# Editing an antibody against a LexA-type DNA-binding domain

The target was a Streptomyces protein containing a LexA repressor DNA-binding domain, and the binder was an antibody Fv. Every structure and change in binding described here was predicted by computation; none was measured.

Target sequence: MGRYREYLTERQEQILRHIRMAITGQGDAPTVAELAAAMGMQPSSLHYQLRELETKGAIVREPHRHRGIRLA

Starting design: VH: EVQLVQSGAEVKKPGESLKISCKGSGYTFTKSMIGWVRQMPGKGLEWMGIIFPFLGVTRYSPSFQGQVTISADKSITTAYLQWSSLKASDTAMYYCARKRMGSSRIYWGQGTLVTVSS VL: DIVMTQTPLSSPVTLGQPASISCRSSQSLLFEDENTYLSWLQQRPGQPPRLLIYDASNRFSGVPDRFSGSGAGTDFTLKISRVEAEDVGVYYCMQTLQTPVTFGGGTKVEIK

In silico complex, binder last:
Amino acid sequence: MGRYREYLTERQEQILRHIRMAITGQGDAPTVAELAAAMGMQPSSLHYQLRELETKGAIVREPHRHRGIRLA
Amino acid sequence: EVQLVQSGAEVKKPGESLKISCKGSGYTFTKSMIGWVRQMPGKGLEWMGIIFPFLGVTRYSPSFQGQVTISADKSITTAYLQWSSLKASDTAMYYCARKRMGSSRIYWGQGTLVTVSS
Amino acid sequence: DIVMTQTPLSSPVTLGQPASISCRSSQSLLFEDENTYLSWLQQRPGQPPRLLIYDASNRFSGVPDRFSGSGAGTDFTLKISRVEAEDVGVYYCMQTLQTPVTFGGGTKVEIK
């Protein structure tokens, strides 16, 4: 989790914490819209931050079946 | 089978407090999102807010922020909608609705009629 | 807030004839994750709402195939191919793309 902290913004670190809490255990991960709702963000703003996190290798997104988010 | 069972109808006076419940079964509560919806007599549906039990986070519609409290008790798989001081304008049917994370399938409770009159 | 506009407000229909309900959103409900965040609900008289259609076009379990949903982006349609007596009620579109979750104003389907 922390291997990219020196390059992550404070907002990005907050997003990772919420993702970790949301995906703990087995089962479906939240969609971008669901996570945005929980974080009080617009879906497009969260989508942008998730692309940045994916580029930095902090998360992996599953583009089909569930459209979910998981940690790298 | 997913089931949402709401507490029974309430008749109250202005100024009284009230807490109504929505008990779920047949699903993993910690992977759920539970919303509350108001329907005033003869009117449409209004989203009041939602709770994410796994994060302990509640989000409200701006129209209901500060007017009600939404909470949950994970140990008994129950969500709550609560007023500290009821008004006559709170007379309505209240529904809970549940969705699993990552799913578009929504299940609805049977409704709780709240009547507030002097 | 995403505004949902439904037409018509009332749809009196002869038994066995089609009904068509329109819903327009103030912004696209097709998001970059390829999901379309539009659902249709049915509320029969005296009953809670129930899910009919999710993701704009997918029928929920137990919903008869005379119900179909179509559309993309901002314009959506619910169609009942042959109205039956049990279809009487109010139909709502609902968006779940962003909070606050918003509903259309409802369309009352009734038998004439």

Numbering runs sequentially along each chain, without an antibody scheme. H: and L: mark the binder's heavy and light chains, and residues without a prefix belong to the target.

In the starting model, CDR-H3 held the target's Glu34 through a salt bridge from H:Lys99 and a backbone hydrogen bond from H:Gly102. CDR-H2 laid hydrophobic side chains against the helical residues His18, Met21, Ala22, Ala37 and Ala38. The light chain covered Val32, Ala33, Pro43 and His47. Each round edited the best design so far, called the incumbent, and was judged against it.

## Round 1: H:F52M

H:Phe52 in CDR-H2 rested against Ala37 and Ala38. With methionine there, predicted affinity was about the same, and the edit was not kept. Methionine packed on Ala38 alone, while H:Met101 picked up Glu34, suggesting that the aromatic ring was dispensable.

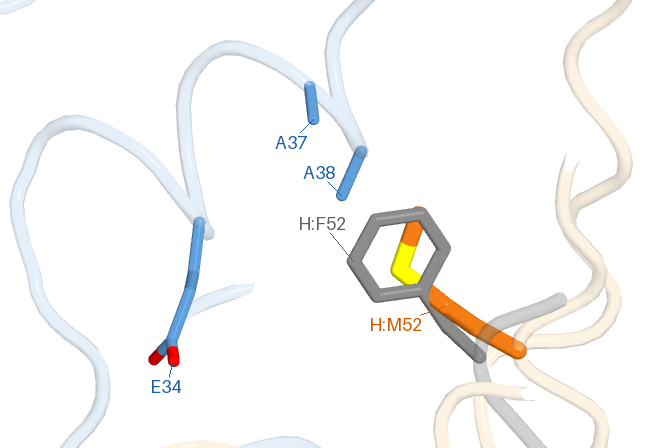
H:F52M beside Glu34, Ala37 and Ala38, with the old side chain gray, the new one orange and target residues blue. In every panel, a dashed line is a polar contact in that particular model; only those that persist from model to model count as bonds in the text.

## Round 2: H:R100K

H:Arg100 in CDR-H3 only grazed Gly27, Asp28 and Glu34. Lysine scored level with the incumbent, which stayed. It brushed Gln26 and Glu34, while H:Lys31 gained Ile23 and H:Met101 gained Glu34. Exchanging positive side chains probably mattered little at so loose a contact.

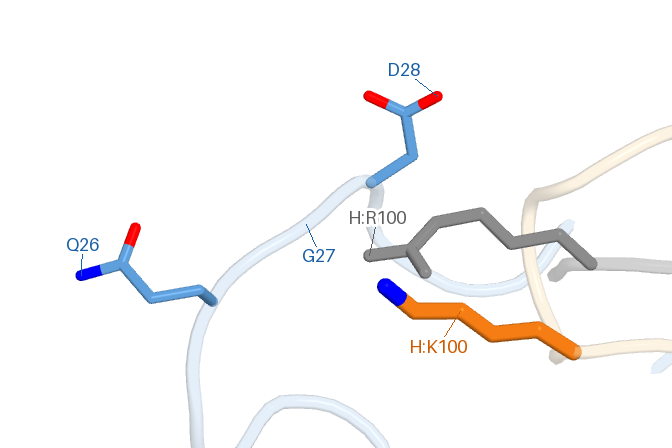
H:R100K near Gln26, Gly27 and Asp28.

## Round 3: L:Q98H

L:Gln98 in CDR-L3 lay against Pro43. Histidine left predicted binding essentially unchanged and was set aside. It covered the same proline, apparently about as well; elsewhere, H:Val57 gained Ala38 and L:Thr99 lost Ala37.

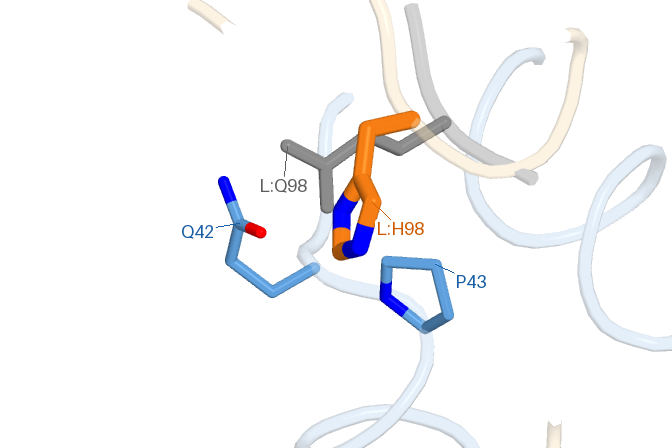
L:Q98H with Gln42 and Pro43.

## Round 4: H:K31N/H:L55F/L:F31Q/L:L97D

H:Lys31 hydrogen-bonded to the Thr24 backbone, and H:Leu55 touched His18 and Met21. L:Phe31 spanned Val32, Pro43, Ser44 and His47, with L:Leu97 also on Pro43. The combination scored far below the incumbent and was dropped. It could not be placed reliably on the target. Polar and charged groups around the nonpolar Pro43 may have been costly, though no edit was tested alone.

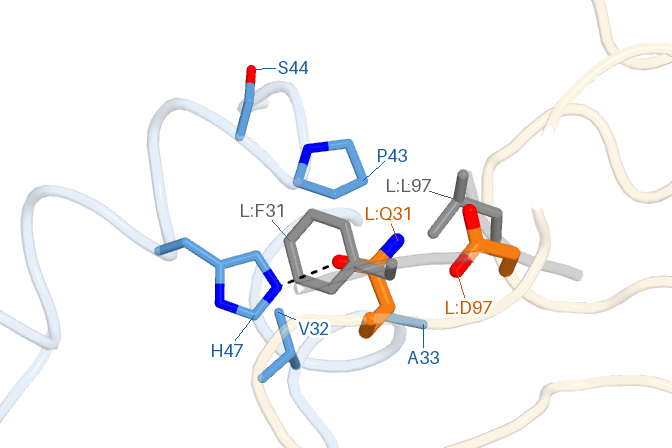
L:F31Q/L:L97D among Val32, Ala33, Pro43, Ser44 and His47.

## Round 5: L:Y37L

L:Tyr37 in CDR-L1 sat against Ala33. Leucine was predicted to weaken binding greatly, so tyrosine stayed. No dependable model of the complex emerged. That modest contact hardly explains the loss, although the ring may also have supported neighbouring loops.

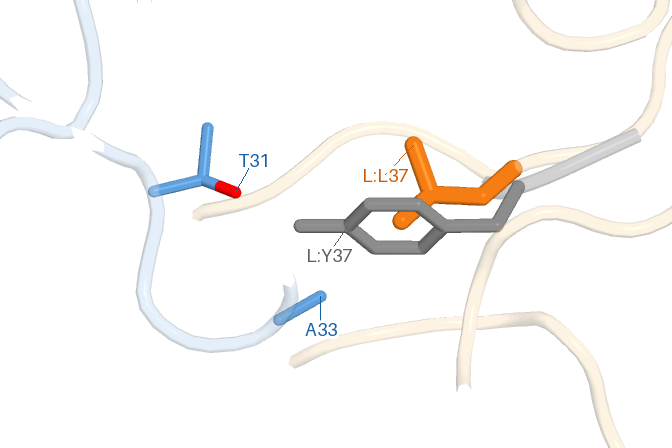
L:Y37L laid onto the earlier pose, beside Thr31 and Ala33.

## Round 6: H:G102K

H:Gly102 bonded to Glu34 through its backbone. Adding a lysine side chain made a much poorer predicted binder, which was discarded. Its position on the target was uncertain. Lysine may have cost the loop glycine's flexibility without making compensating interactions.

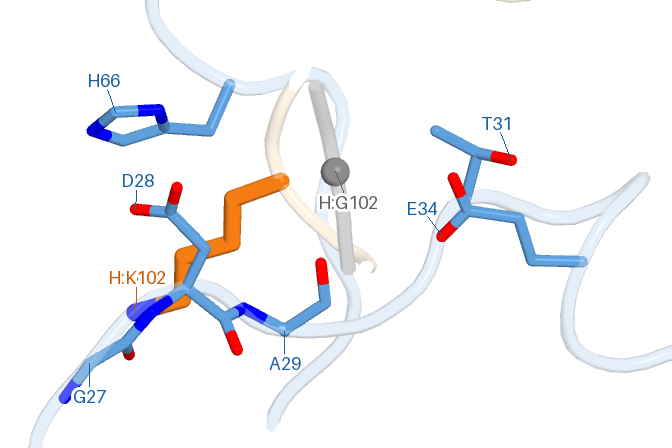
H:G102K overlaid on the earlier pose, near Asp28, Ala29, Thr31 and Glu34.

## Round 7: H:M33T/H:M101Y

H:Met33 leaned on Glu34, and H:Met101 on the loop residues Ala29 and Pro30. The pair underperformed heavily in silico and was rejected, with no trustworthy pose to inspect. A rigid tyrosine might have fitted the loop poorly, or threonine might have removed nonpolar support near Glu34.

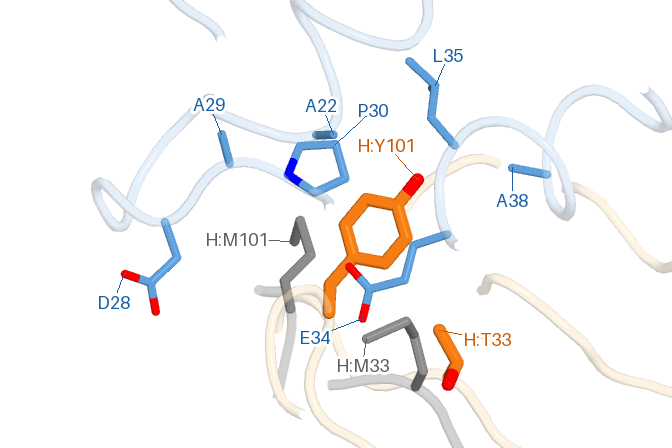
H:M33T/H:M101Y around Ala29, Pro30, Glu34 and Ala38.

## Round 8: L:E32S

L:Glu32 packed against His47 and hydrogen-bonded to it. Predicted affinity was lower with serine, and glutamate remained. Serine preserved both interactions, and L:Asn35 gained His66, so the contacts did not explain the decline. Losing negative charge near a basic part of the target is one possibility.

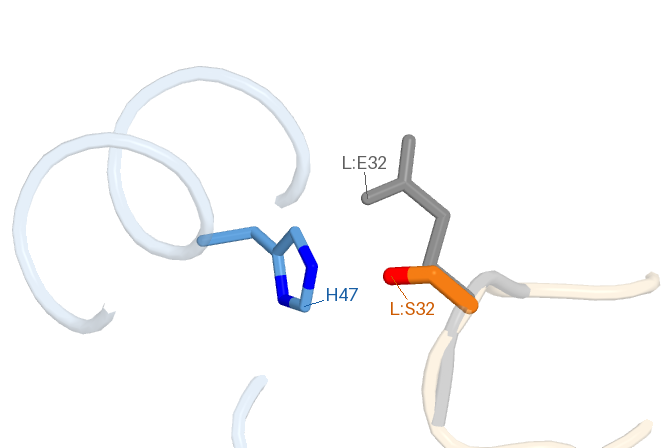
L:E32S next to His47.

## Round 9: H:M33I/H:F52I

H:Met33 contacted Glu34, while H:Phe52 covered Ala37 and Ala38. Isoleucine at both positions was predicted to strengthen binding, and this design became the incumbent.

H:Ile33 only skimmed Glu34, and H:Ile52 packed on Ala38. New packing appeared around them: H:Val57 on Ala38, H:Met101 on Glu34 and L:Tyr37 on Thr31. Alanines leave a helix face fairly flat, so compact side chains may have let neighbours settle closer. Neither edit can be credited separately.

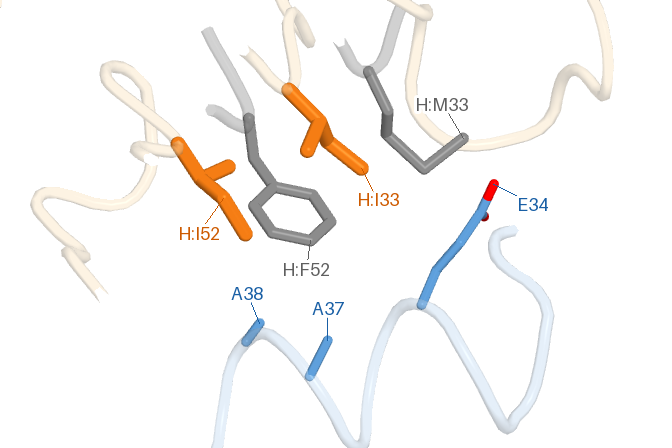
H:M33I/H:F52I facing Glu34, Ala37 and Ala38.

## Round 10: L:E34D

The binder's own L:Glu34 had no consistent contact with the target. Shortening it to aspartate made no real difference to predicted affinity and was not carried forward. Aspartate kept the charge and just reached His66, apparently too lightly to matter.

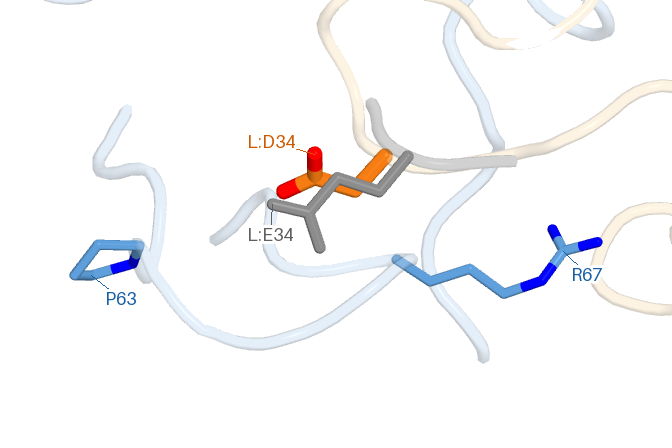
L:E34D with Pro63 and Arg67.

## Round 11: H:F54Y/H:K99H/L:E34D/L:Q98I

H:Phe54 lay on Met21 and Ala22, H:Lys99 paired with the target's Glu34, L:Glu34 lacked a steady partner, and L:Gln98 touched Pro43. Predicted affinity was far lower for this set, and the incumbent stood. The binding geometry was unresolved. Histidine is shorter than lysine and mostly neutral, making loss of the salt bridge a plausible but unisolated cause.

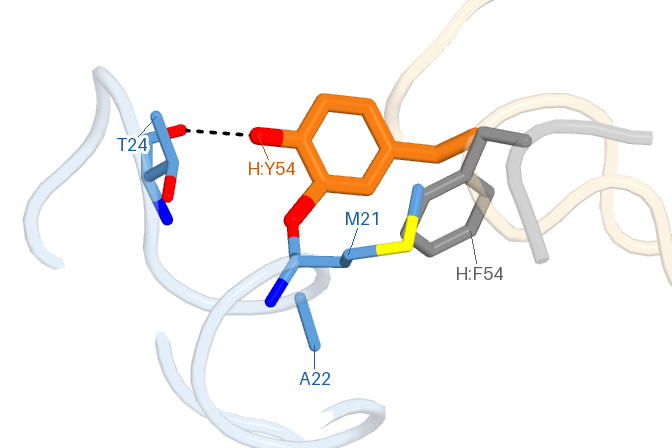
H:F54Y beside Met21, Ala22 and Thr24.

## Round 12: H:F54W/H:G102L/H:S103Y/L:L97I

H:Phe54 covered Met21 and Ala22, and L:Leu97 met Pro43. H:Gly102 bonded to Glu34, which H:Ser103 brushed. The variant scored far below the incumbent and was abandoned, yielding no convincing complex. Enlarging three side chains at once may have crowded the interface.

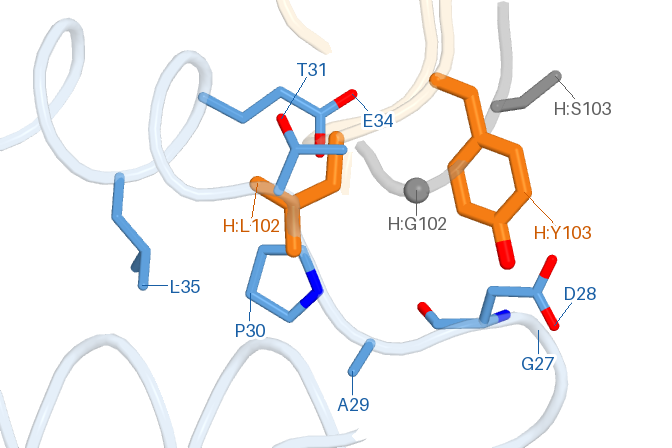
H:G102L/H:S103Y superimposed on the earlier pose, near Asp28, Pro30, Thr31 and Glu34.

## Round 13: H:I50N/H:S103R

H:Ile50 made glancing contact with Ala37, as H:Ser103 did with Glu34. Together the edits were predicted to weaken binding sharply, and neither was kept. The pose was uncertain, and such light contacts explain little. Asparagine may have disturbed the antibody's own packing, or arginine may have lacked room.

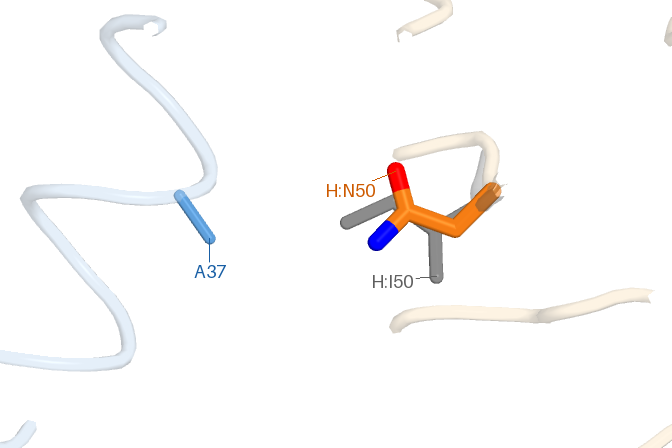
H:I50N laid onto the earlier pose, next to Ala37.

## Round 14: H:G102R

H:Gly102 still offered only its backbone hydrogen bond to Glu34. The arginine variant outperformed the incumbent in silico and replaced it.

Arginine kept that bond, packed on Asp28 and Thr31, formed a salt bridge with Asp28 and hydrogen-bonded to the Ala29 backbone. H:Thr30 and H:Lys31 engaged Gln26, and H:Met101 reached Asp28. Meanwhile, H:Lys31 lost its bonds to the Ala22 and Thr24 backbones, and H:Phe54 left Met21.

Given lysine's result in round 6, positive charge alone seems insufficient. Arginine's flat guanidinium group donates hydrogen bonds across a broad edge, which probably suited this loop's acid and exposed carbonyls. Lysine was, however, tried before the isoleucines were in place.

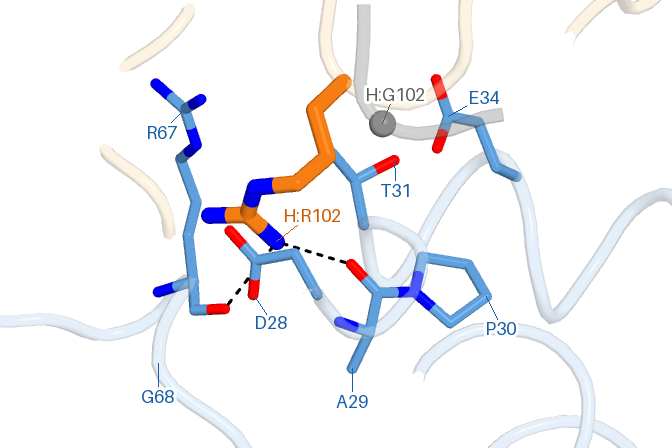
H:G102R among Asp28, Ala29, Thr31, Glu34 and Arg67.

## Round 15: H:I50V/H:I52N/H:L55I/H:R102K

H:Ile50 grazed Ala37, H:Ile52 rested on Ala38, and H:Leu55 touched His18. H:Arg102 engaged Asp28, Ala29, Thr31 and Glu34. The result was a far poorer predicted binder and was not retained. No reliable pose was found. Giving up arginine's bonding and putting a polar group against Ala38 are both reasonable suspects.

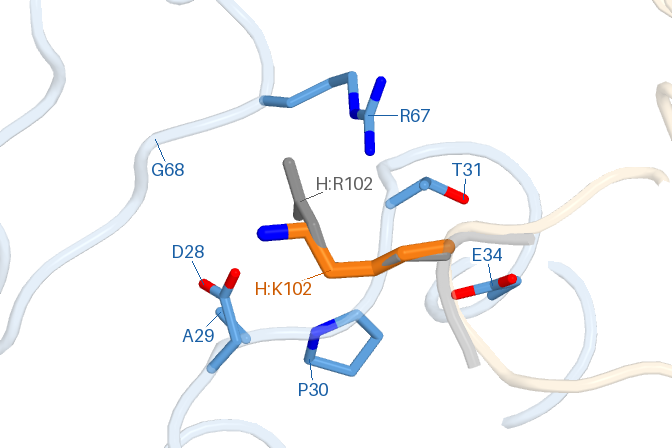
H:R102K overlaid on the earlier pose, with Asp28, Ala29, Thr31 and Glu34.

## Round 16: H:L55I/L:F31Y

H:Leu55 lay against His18, and L:Phe31 now covered Val32 and Pro43. Predicted affinity fell steeply, leaving the incumbent in place. The variant had no well-defined placement. Tyrosine's hydroxyl may have been unwelcome on a nonpolar patch, or isoleucine's branching may have strained CDR-H2.

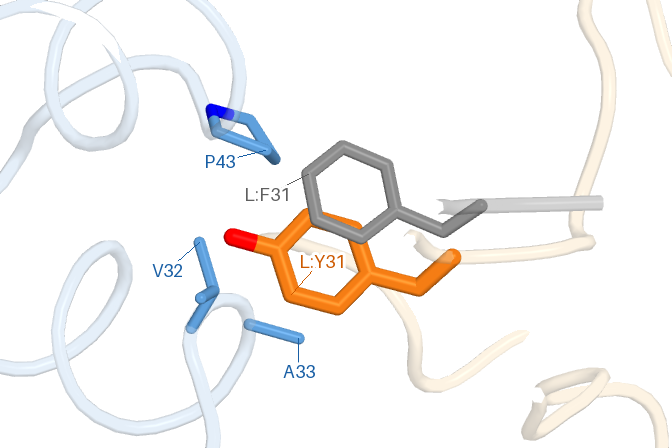
L:F31Y superimposed on the earlier pose, by Val32, Ala33 and Pro43.

## Round 17: H:F54L/L:F31L/L:D33G/L:L97V

H:Phe54 touched Gln26, L:Phe31 covered Val32 and Pro43, L:Asp33 lay against Arg67, and L:Leu97 met Pro43. With all four made smaller, the design scored above the incumbent and took its place.

H:Leu54 contacted Ala22, Gly25 and Gln26, while L:Leu31 added Ala33 to its patch. L:Gly33 and L:Val97 touched the target only lightly. L:Glu34 now packed on Val32 and hydrogen-bonded to its backbone, although H:Thr30 lost its Gln26 bond and H:Met101 lost Asp28 and Ala29. Less bulk and a flexible glycine may have let CDR-L1 settle closer, but the gain belongs to the set.

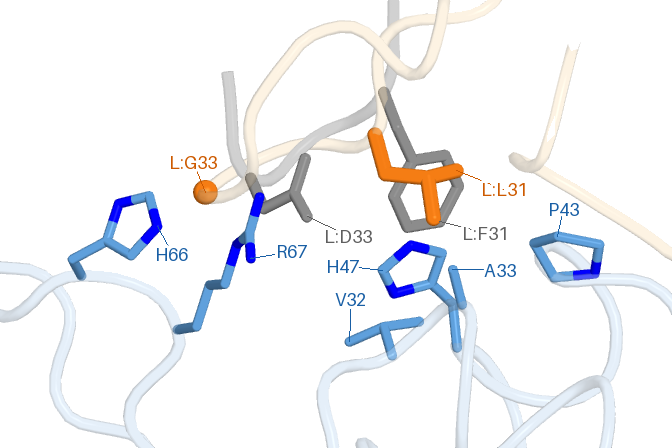
L:F31L/L:D33G with Val32, Ala33, Pro43, His66 and Arg67.

## Round 18: L:N35A

L:Asn35 made faint contact with His66. Alanine performed about equally in silico, so asparagine stayed. The shorter side chain had no steady target contact, suggesting that this touch contributed little.

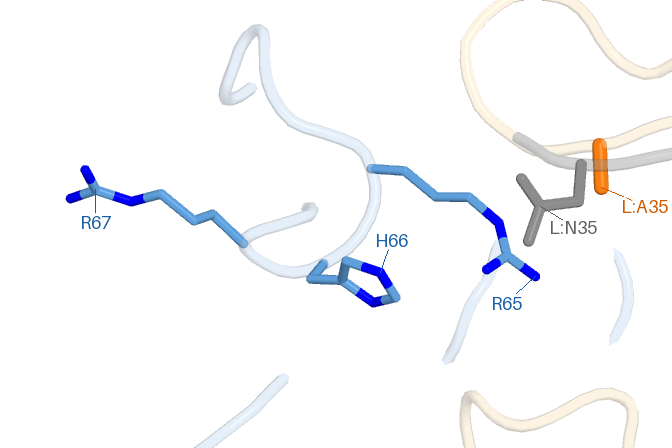
L:N35A near Arg65, His66 and Arg67.

## The resulting design

The best design came from round 17 and scored far above the start. It carried H:M33I/H:F52I/H:F54L/H:G102R and L:F31L/L:D33G/L:L97V, and its interface was predicted with confidence.

Final design: VH: EVQLVQSGAEVKKPGESLKISCKGSGYTFTKSIIGWVRQMPGKGLEWMGIIIPLLGVTRYSPSFQGQVTISADKSITTAYLQWSSLKASDTAMYYCARKRMRSSRIYWGQGTLVTVSS VL: DIVMTQTPLSSPVTLGQPASISCRSSQSLLLEGENTYLSWLQQRPGQPPRLLIYDASNRFSGVPDRFSGSGAGTDFTLKISRVEAEDVGVYYCMQTVQTPVTFGGGTKVEIK

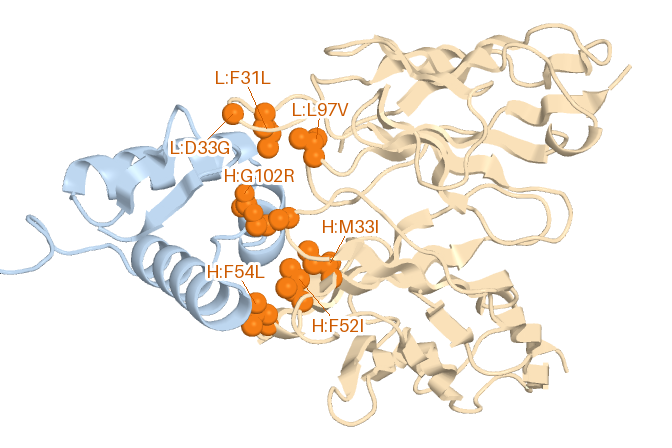
The whole final complex, with the target pale blue, the binder pale orange and side chains that differ from the start as orange spheres.

## What this target wants from a binder

The predictions favor a polar centre built on CDR-H3. H:Lys99 supplied a salt bridge to the target's Glu34, and H:Arg102 came from the only edit that raised predicted affinity on its own. In the final model, that arginine packed on Asp28 and Thr31, bonded to the backbones of Ala29, His66 and Arg67, and kept its own backbone bond to Glu34. Its Asp28 salt bridge was no longer seen, which suggests that hydrogen bonding mattered beyond charge.

Around that centre, the predictions favor medium-sized aliphatic side chains: H:Ile33 against Glu34, H:Ile52 and H:Val57 on Ala38, H:Leu54 and H:Leu55 around Ala22, and L:Leu31 over Val32, Ala33 and Pro43. H:Arg59 and L:Glu34 added hydrogen bonds to the target's backbone. Single edits supported keeping the aromatic L:Tyr37 and the acidic L:Glu32, whereas H:Arg100, L:Asn35 and L:Gln98 tolerated their individual replacements.

The clearest things to avoid are lysine at H:102 and leucine at L:37. Less certainly, because these edits came in groups, the predictions disfavor replacing H:Lys99 or H:Leu55, enlarging H:Met101 or H:Ser103, and putting polar groups against the nonpolar patches at Ala38 and Pro43.